# Substitutions in a minibinder against Translation machinery-associated 16

The starting design was a helical minibinder of 87 residues, modelled against Translation machinery-associated 16 from Hypocreales. It sat across a helical patch of the target and an adjoining loop. All structures and outcomes described here came from computation, and none was measured in an experiment.

Target sequence: MPSTLQKTRKHISKKRNGEAGVRDQRLEKLAAARSKREQPIVDRVNFFQQNLREQGTEPLEVPAIQALIHTYVHQYDEEYEAAKKTRRAGRPASTKEDLLKIKIAALEEEYSKGFLLPDITSAESVKQLDAWEGSWAYLTTIPWIKVTSAGNVRKSELPSKALN

Starting binder sequence: QKSLKERIKELAKEFLEKINGSSKSYKEAAKKIFEEILKDGKKILLKFFKSKDDFLQFLNSKDSRNGPVAFLVFLQKVVKEEEKKKQ

Predicted complex (target, then binder):
């Protein structure tokens, strides 16, 4: 049976006088914060791994990397435009429209300054990315780069902060 | 004056600039680049596609999100194959 702490909140009020109950609530909050920070990074790596595989799992040159980042950065454009078209003129944007606009703008800003992705420029880095099994735990073991919209590439690391 | 390899690398950069401005028309830009390479690179292109129609089927099999990347990877492979001619 998975941990009751992760599946149910039924013991929180019953354990309010016990140290175990307080410790359990703290651990649950810490796990949720880590998952919220980690999952967007895992999703990004999944995108690049899947697309690298579709292209033959070979190192990519800068123009191909830039095109792939452009695809990622603009993945929400259609959804955003659809949300705009359903809004009546003169009315405030919906919550969905606002969140999409913010996300797209943040991705475009990241790309202009240095878009963070797993290194796909060498045979060794490509092998490491292809071997990644989908978990956060191993993302510290692969190399990372940043690529700007101008085509500048630099070495980087897994961020300690949440991505956009 | 420029080698075929160098010209293909320049064409890849030009293609990228075009798709950043308008990604919906990437197939026309890709076709023009393929035709440009055909002028003196037919032999190497035949290693990848049996005909121009075969290349067009490749382009048409891709959606607009994956097509530009796939074409740039194709150009990258052509350059790599051209480099093998050095022996």
């Amino acid at each position: 049976m998975p941990s009751t702490l992760q599946k149910t909140r039924k013991h929180i009020s019953k354990k309010r006088n016990g140290e175990a109950g307080v410790r359990d609530q703290r651990l649950e909050k810490l796990a949720a914060a880590r998952s919220k920070r980690e999952q967007p990074i895992v999703d990004r790596v999944n995108f690049f791994q899947q697309n690298l595989r579709e292209q033959g799992t070979e190192p990519l040159e800068v123009p191909a990397i830039q095109a792939l980042i452009h695809t990622y950065v603009h993945q929400y454009d259609e959804e955003y435009e659809a949300a705009k078209k359903t809004r009546r003129a003169g009315r405030p944007a919906s919550t969905k429209e606002d969140l999409l606009k913010i996300k797209i703008a943040a991705l475009e800003e990241e790309y202009s300054k240095g878009f963070l992705l797993p290194d796909i420029t060498s045979a060794e880095s490509v092998k490491q990315l292809d071997a990644w099994e989908g978990s956060w735990a191993y993302l510290t073991t692969i190399p990372w780069i940043k690529v700007t919209s101008a085509g500048n590439v630099r070495k980087s690391e897994l961020p300690s902060k949440a991505l956009n | 004056q420029k080698s075929l390899k160098e010209r293909i690398k320049e064409l890849a950069k030009e293609f990228l600039e075009k798709i950043n401005g308008s990604s919906k028309s990437y197939k026309e830009a890709a076709k023009k680049i393929f035709e440009e390479i055909l002028k003196d690179g037919k032999k190497i292109l035949l290693k990848f596609f049996k005909s121009k129609d075969d290349f067009l089927q490749f382009l048409n099999s891709k959606d607009s999100r994956n097509g530009p990347v796939a074409f740039l990877v194709f150009l990258q492979k052509v350059v790599k194959e051209e480099e093998k001619k050095k022996q």

Binder helix 4 supplied most of the interface. Its Val69 rested against target Gln55, Ala67 and Leu68, its Leu72 against target Pro63 and Ala64, and its Val73 against target Gln55. Binder Gln76 hydrogen-bonded to the target loop's backbone at Pro59 and Glu61 while lying against Leu60 and Glu61. From helix 1, binder Leu16 met target Pro63, Gln66 and Ala67, and the backbone of binder loop residue Arg65 hydrogen-bonded to target Thr71.

Each candidate carried substitutions in the binder and was compared with its parent, the best design up to that point.

## I19Q/R65E/V69L

I19Q/R65E/V69L scored far below the parent. In helix 1, Gln19 lost isoleucine's faint contact with target Ala67 and His70, and in the loop, Glu65 lacked the backbone hydrogen bond to target Thr71. Leu69 kept target Gln55 and Leu68 but traded Ala67 for Ala64. A looser hold near target Thr71 may have contributed, although no substitution was isolated.

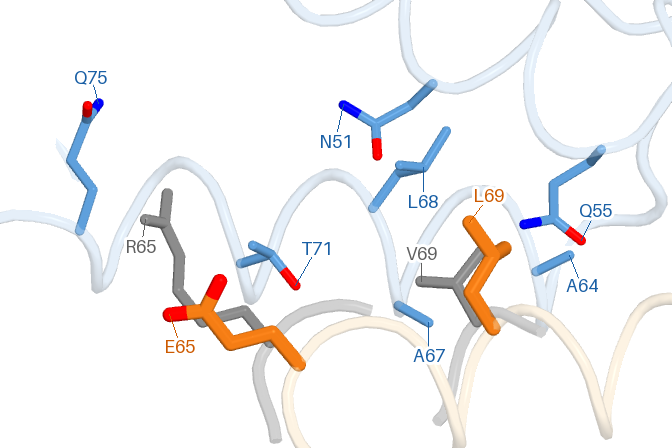
V69L and R65E near target Gln55, Leu68 and Thr71, with old side chains in gray, new ones in orange and target residues in blue. In every panel, a dashed line is a polar contact in that particular model; the discussion ignores those that don't recur across predictions.

## A70E/Q76P/K77R

A70E/Q76P/K77R was predicted to destabilize the complex severely. The candidate could not be placed reliably, so its contacts were unknown. Proline cannot reproduce the hydrogen bonds of binder Gln76 and tends to break helices, making it a plausible but unproven cause among these helix 4 changes.

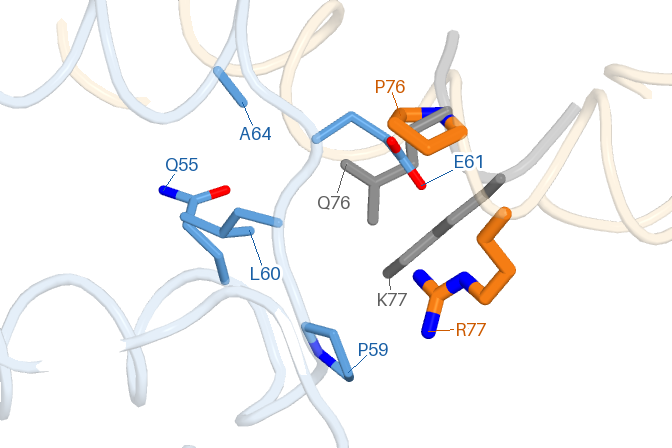
Q76P and K77R, laid onto the parent's pose, near target Gln55, Pro59 and Glu61.

## G41N/D63S/R65K

The G41N/D63S/R65K candidate scored below the parent. Binder positions 41, in helix 2, and 63, in a loop, had no lasting target contact before or after. Lys65 lost the backbone hydrogen bond to target Thr71. New contacts from binder Tyr26 to target His70 and binder Asn66 to target Asn51 apparently did not compensate.

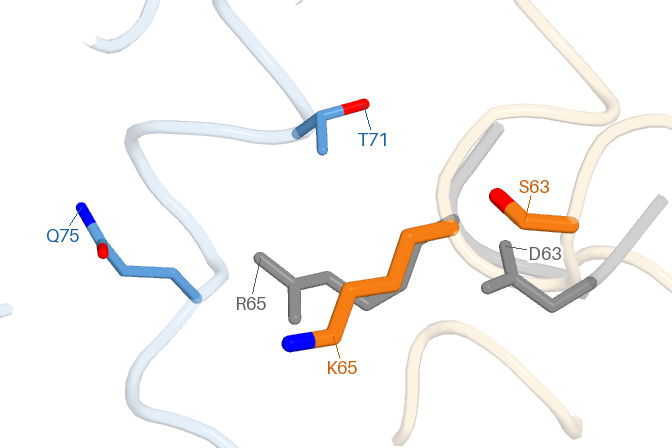
R65K and D63S with target Thr71 and Gln75.

## A12S/K77R/K80R

A12S/K77R/K80R was predicted to stabilize the complex and became the parent. The helix 4 lysines had hardly engaged the target. Arg77 now formed a salt bridge with target Glu58 and a hydrogen bond to the Gln55 backbone, while Arg80 paired with target Glu58 and Glu61 and bonded to the Pro59 backbone. In helix 1, Ser12 sat more firmly against target Pro63 than alanine had.

Arginine reaches farther than lysine and spreads its hydrogen-bond donors over a flat group, which probably suited this acidic loop.

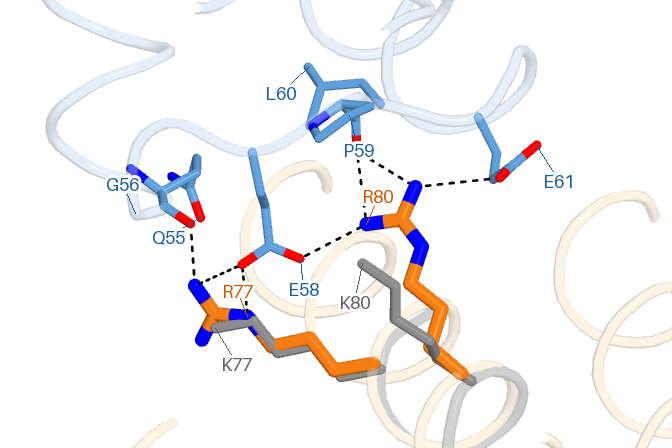
K77R and K80R beside target Gln55, Glu58, Pro59 and Glu61.

## L72A/R77Y

With L72A/R77Y, the design fell far below the new parent. Ala72 still met target Ala64 but no longer reached Pro63, and Tyr77 kept none of arginine's interactions with target Gln55 and Glu58. Helix 4 thus lost nonpolar packing and a charge pair together, and either could have mattered.

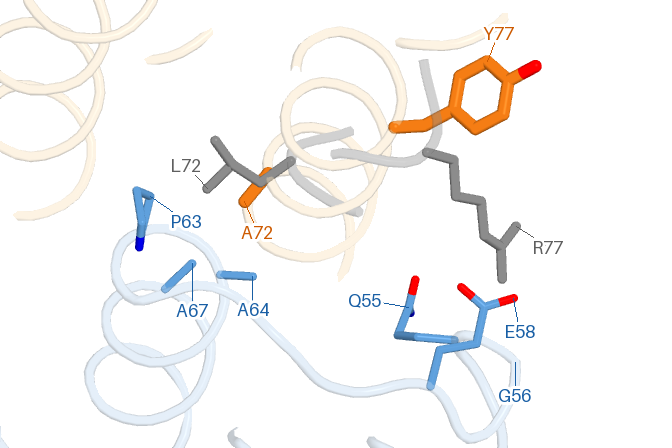
L72A and R77Y with target Gln55, Glu58, Pro63 and Ala64.

## A70V/R77Y/R80M

A large destabilization was predicted for A70V/R77Y/R80M. Val70, like alanine, only grazed target Gln55. Tyr77 hydrogen-bonded to target Glu58 and Met80 brushed it, but the arginines' salt bridges and backbone bonds were gone. Neutral side chains seemed a poor replacement for the charged pair, even with a new hydrogen bond from binder Asn66 to target Glu54.

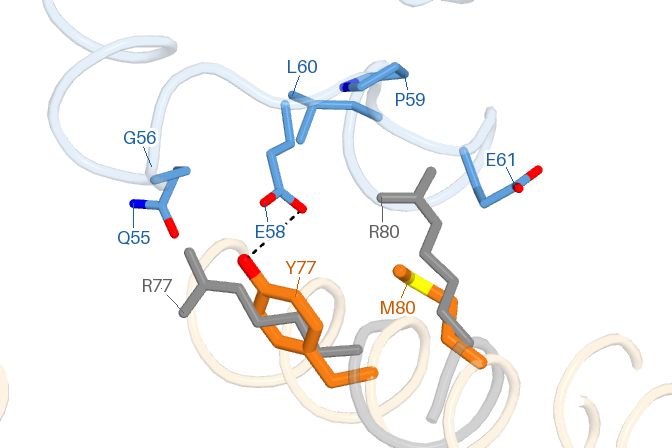
R77Y and R80M near target Glu58, Pro59 and Glu61.

## G41H/N66L

G41H/N66L scored above the parent and was carried forward. On helix 4, Asn66 had only skimmed target Asn51 and Glu54, whereas Leu66 settled against target Asn51 and Thr71. His41, like glycine, made no persistent target contact. The added packing was the likelier explanation, though an effect of histidine within the binder could not be excluded.

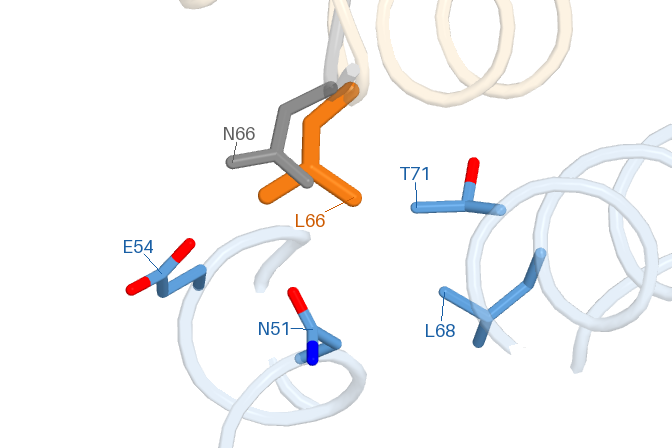
N66L among target Asn51, Glu54, Leu68 and Thr71.

## S25A/V69F

S25A/V69F scored about level with the parent. Binder position 25, in helix 2, stayed out of the interface. Phe69 kept target Gln55 and Leu68, gave up Ala67, and added Asn51, Leu60 and Ala64. The site appeared to have room for a ring, but the wider contact brought no evident gain.

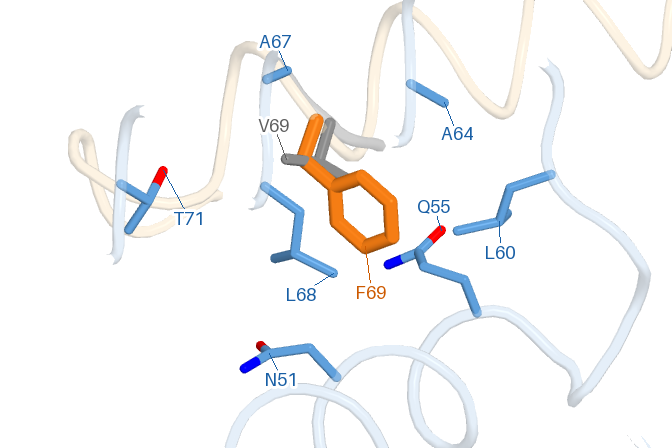
V69F with target Asn51, Gln55, Leu60, Ala64 and Leu68.

## L16N/R77A

Predicted stability was essentially unchanged by L16N/R77A. Asn16 exchanged leucine's packing against target Gln66 and Ala67 for a hydrogen bond to the Pro63 backbone. Ala77 disengaged from the target, and binder Arg80 lost its salt bridge to target Glu58. The contacts did not readily explain this tolerance, which showed that Arg77 was dispensable in at least one setting.

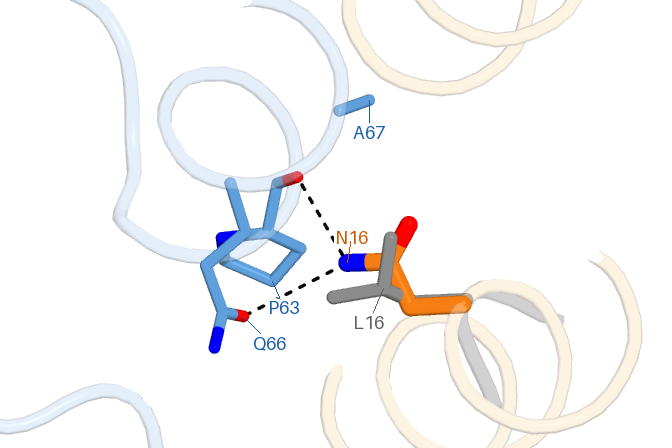
L16N beside target Pro63, Gln66 and Ala67.

## V73Q/R77K

V73Q/R77K came in below the parent. Gln73 kept valine's contact with target Gln55, bonded to its backbone and reached Leu60. Lys77, however, only brushed target Gln55 and Glu58, and binder Arg80 lost its salt bridge to target Glu61. The weakened charge network probably outweighed what glutamine added.

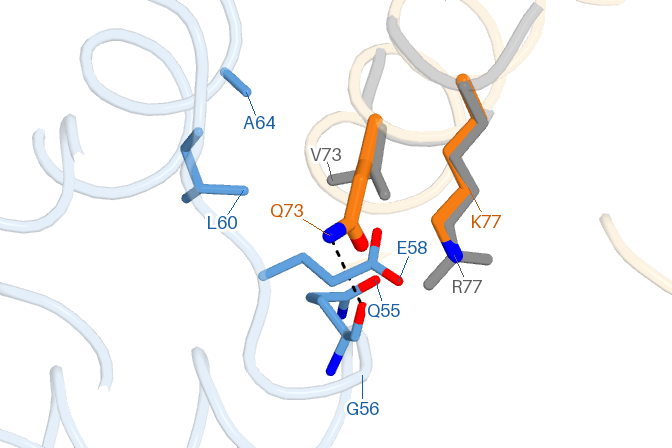
V73Q and R77K near target Gln55, Glu58 and Leu60.

## L66S/R77W

L66S/R77W was predicted to destabilize the complex. The small, polar Ser66 gave up leucine's packing against target Asn51 and Thr71. Trp77 lay against target Glu58 without arginine's salt bridge or backbone bond. Both losses were plausible contributors.

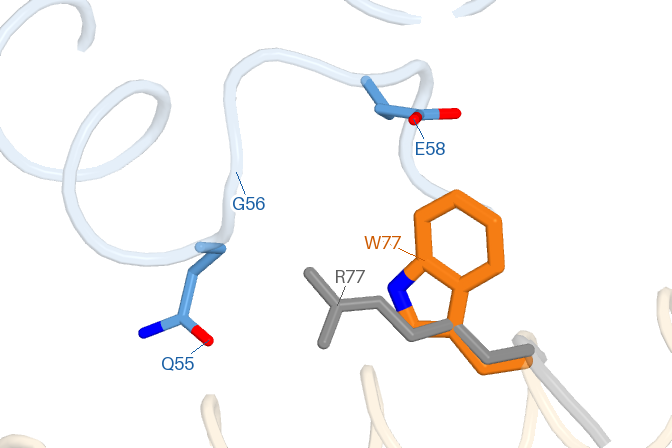
R77W with target Gln55, Gly56 and Glu58.

## L16I/V69Q/V73M

The L16I/V69Q/V73M candidate scored below the parent. Ile16 preserved leucine's contacts. Gln69 hydrogen-bonded to target Asn51 and kept Leu68 but left Gln55 and Ala67, while Met73 shifted from target Gln55 to Glu58 and Leu60. Binder Leu66 lost target Asn51, and binder Asn20 gained a bond to the backbone of target Ser149. Reduced packing around target Gln55 may have cost more than the new bonds returned.

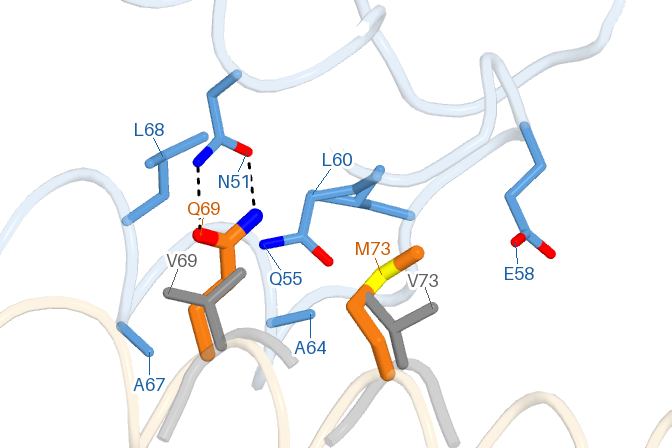
V69Q and V73M among target Asn51, Gln55, Glu58, Leu60 and Leu68.

## L16K/A70S/R77Y

L16K/A70S/R77Y landed far below the parent. Lys16 held target Gln66 but lost Ala67, and Ser70 gained a hydrogen bond to target Gln55. Tyr77 retained the bond to the target Gln55 backbone and lay against Glu58, but formed no salt bridge. Binder Arg80 also lost its pairing with target Glu61, so diminished charge pairing may have contributed.

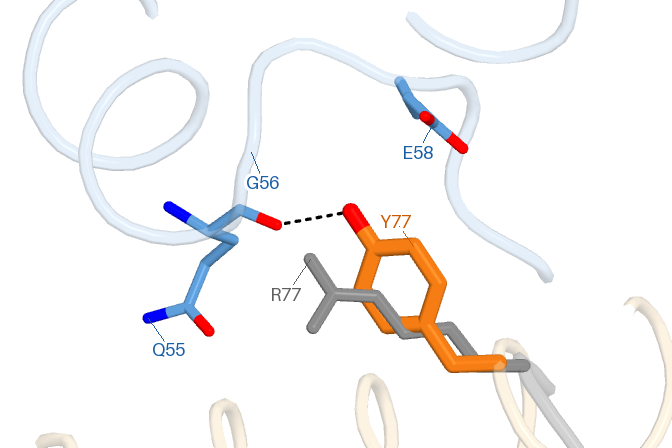
R77Y beside target Gln55, Gly56 and Glu58.

## N20D/L66V

N20D/L66V made little difference to the predicted stability. In helix 1, Asp20 lost the backbone hydrogen bond that asparagine had made to target His70. Val66 left target Thr71 and only grazed Asn51. These losses did not account for the level result, and they cautioned against treating leucine's packing as essential.

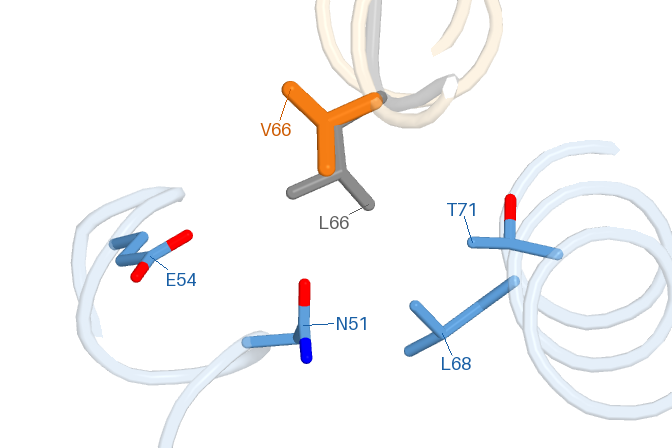
L66V near target Asn51 and Thr71.

## Q76E/R77K

Destabilization was predicted for Q76E/R77K. Glu76 kept its packing and the bond to the target Glu61 backbone, but lost the bond to Pro59, as expected for a side chain that cannot normally donate to a carbonyl. It also brought negative charge to an acidic loop. Lys77 made only glancing contact with target Gln55 and Glu58, and binder Arg80 no longer paired with target Glu61.

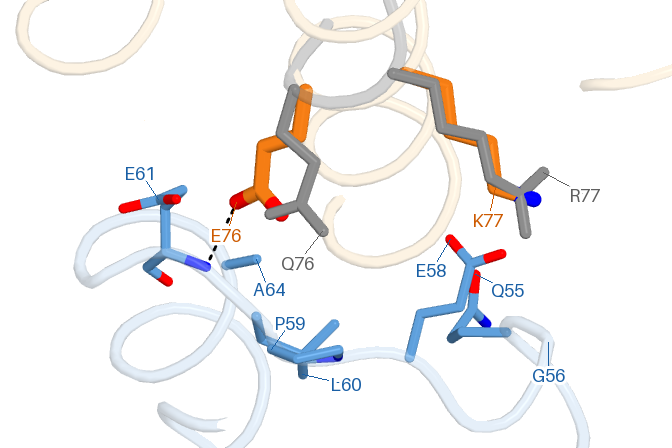
Q76E and R77K with target Gln55, Glu58, Pro59 and Glu61.

## A70G/R77A/R80K

A70G/R77A/R80K scored far below the parent. Gly70 still skimmed target Gln55, but neither Ala77 nor Lys80 held the target loop. Binder Arg65 also lost its bond to target Thr71, and binder Leu66 its contact with target Asn51. Since R77A had been tolerated alongside L16N, the further loss of Arg80, or glycine loosening helix 4, seemed the likelier cause.

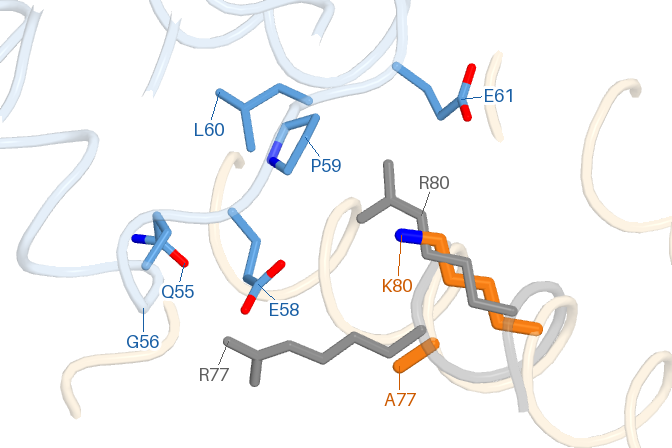
R80K and R77A near target Gln55, Glu58, Pro59 and Glu61.

## L66Y/Q76K

L66Y/Q76K was predicted to destabilize the complex strongly. Tyr66 kept target Asn51 and swapped Thr71 for Glu54. Lys76 still bonded to the target Pro59 backbone but lost the Glu61 bond and Leu60 packing. Nearby, binder Arg77 stopped packing against target Glu58, and binder Arg80 lost its links to target Pro59 and Glu61. Another positive charge may have disturbed the arginines, although tyrosine could have shared the blame.

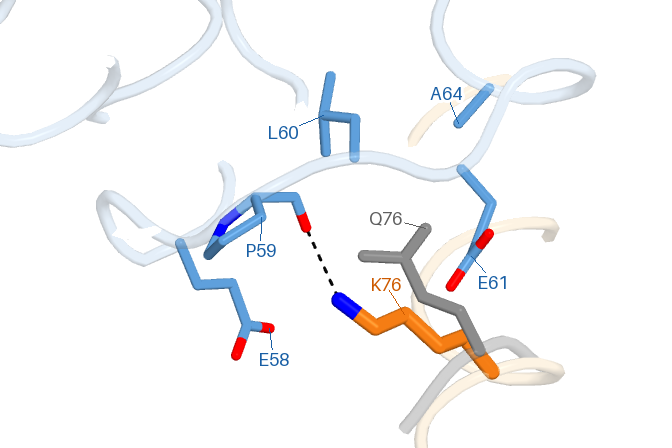
Q76K beside target Glu58, Pro59, Leu60 and Glu61.

## L16F/V73S

L16F/V73S dropped far below the parent. Phe16 still lay against target Gln66 and Ala67, and Ser73 against target Gln55, so the contacts left the drop unexplained. A bulky ring in helix 1, or serine's smaller nonpolar surface and weak helix preference, might have been responsible.

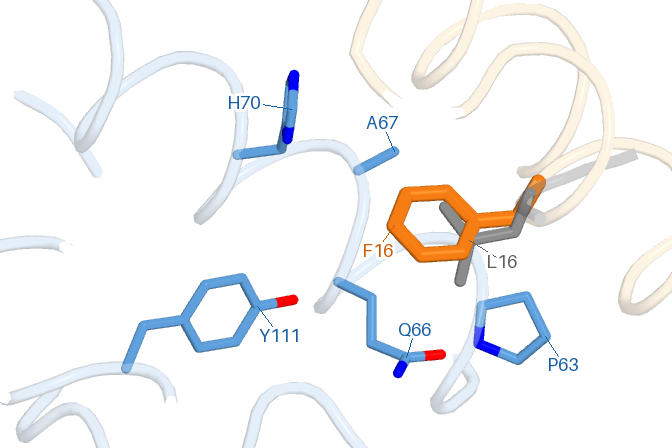
L16F with target Pro63, Gln66, Ala67, His70 and Tyr111.

## A12S/G41H/N66L/K77R/K80R

The best design combined A12S/K77R/K80R with G41H/N66L. It scored above the starting design, and its interface was predicted with confidence.

Final binder sequence: QKSLKERIKELSKEFLEKINGSSKSYKEAAKKIFEEILKDHKKILLKFFKSKDDFLQFLNSKDSRLGPVAFLVFLQRVVREEEKKKQ

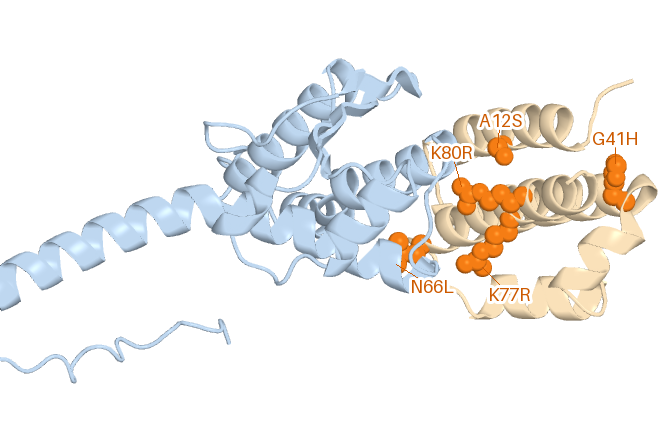
The whole final complex, with the target in pale blue, the binder in pale orange and side chains that differ from the start as orange spheres.

## What the predictions favored

The predictions favored a helix presenting hydrogen-bond donors and well-placed positive charge to the target loop from Glu58 to Glu61. Binder Gln76 engaged the loop backbone, and every candidate replacing it, with proline, glutamate or lysine, scored lower. Arginine was preferred to lysine at binder positions 77 and 80. Both candidates that removed Arg80 fell sharply, whereas Arg77 was once lost without a net penalty.

Along the target helices, the favored binder side chains were mostly nonpolar: Leu72 against target Pro63 and Ala64, Val73 against target Gln55, valine or phenylalanine at 69, and leucine or valine at 66. Binder Ser12 and Leu16 added support from helix 1, with asparagine also tolerated at 16, and the backbones of binder Asn20 and Arg65 bonded to target His70 and Thr71, respectively.

Because substitutions always came in groups, these preferences remained inferences. With that limit, the predictions argued against proline or glycine in helix 4, aromatic residues at 77, shrinking Leu72, polar residues at 69 or 73, replacing Arg65, and stripping both arginines from the face that met the acidic loop.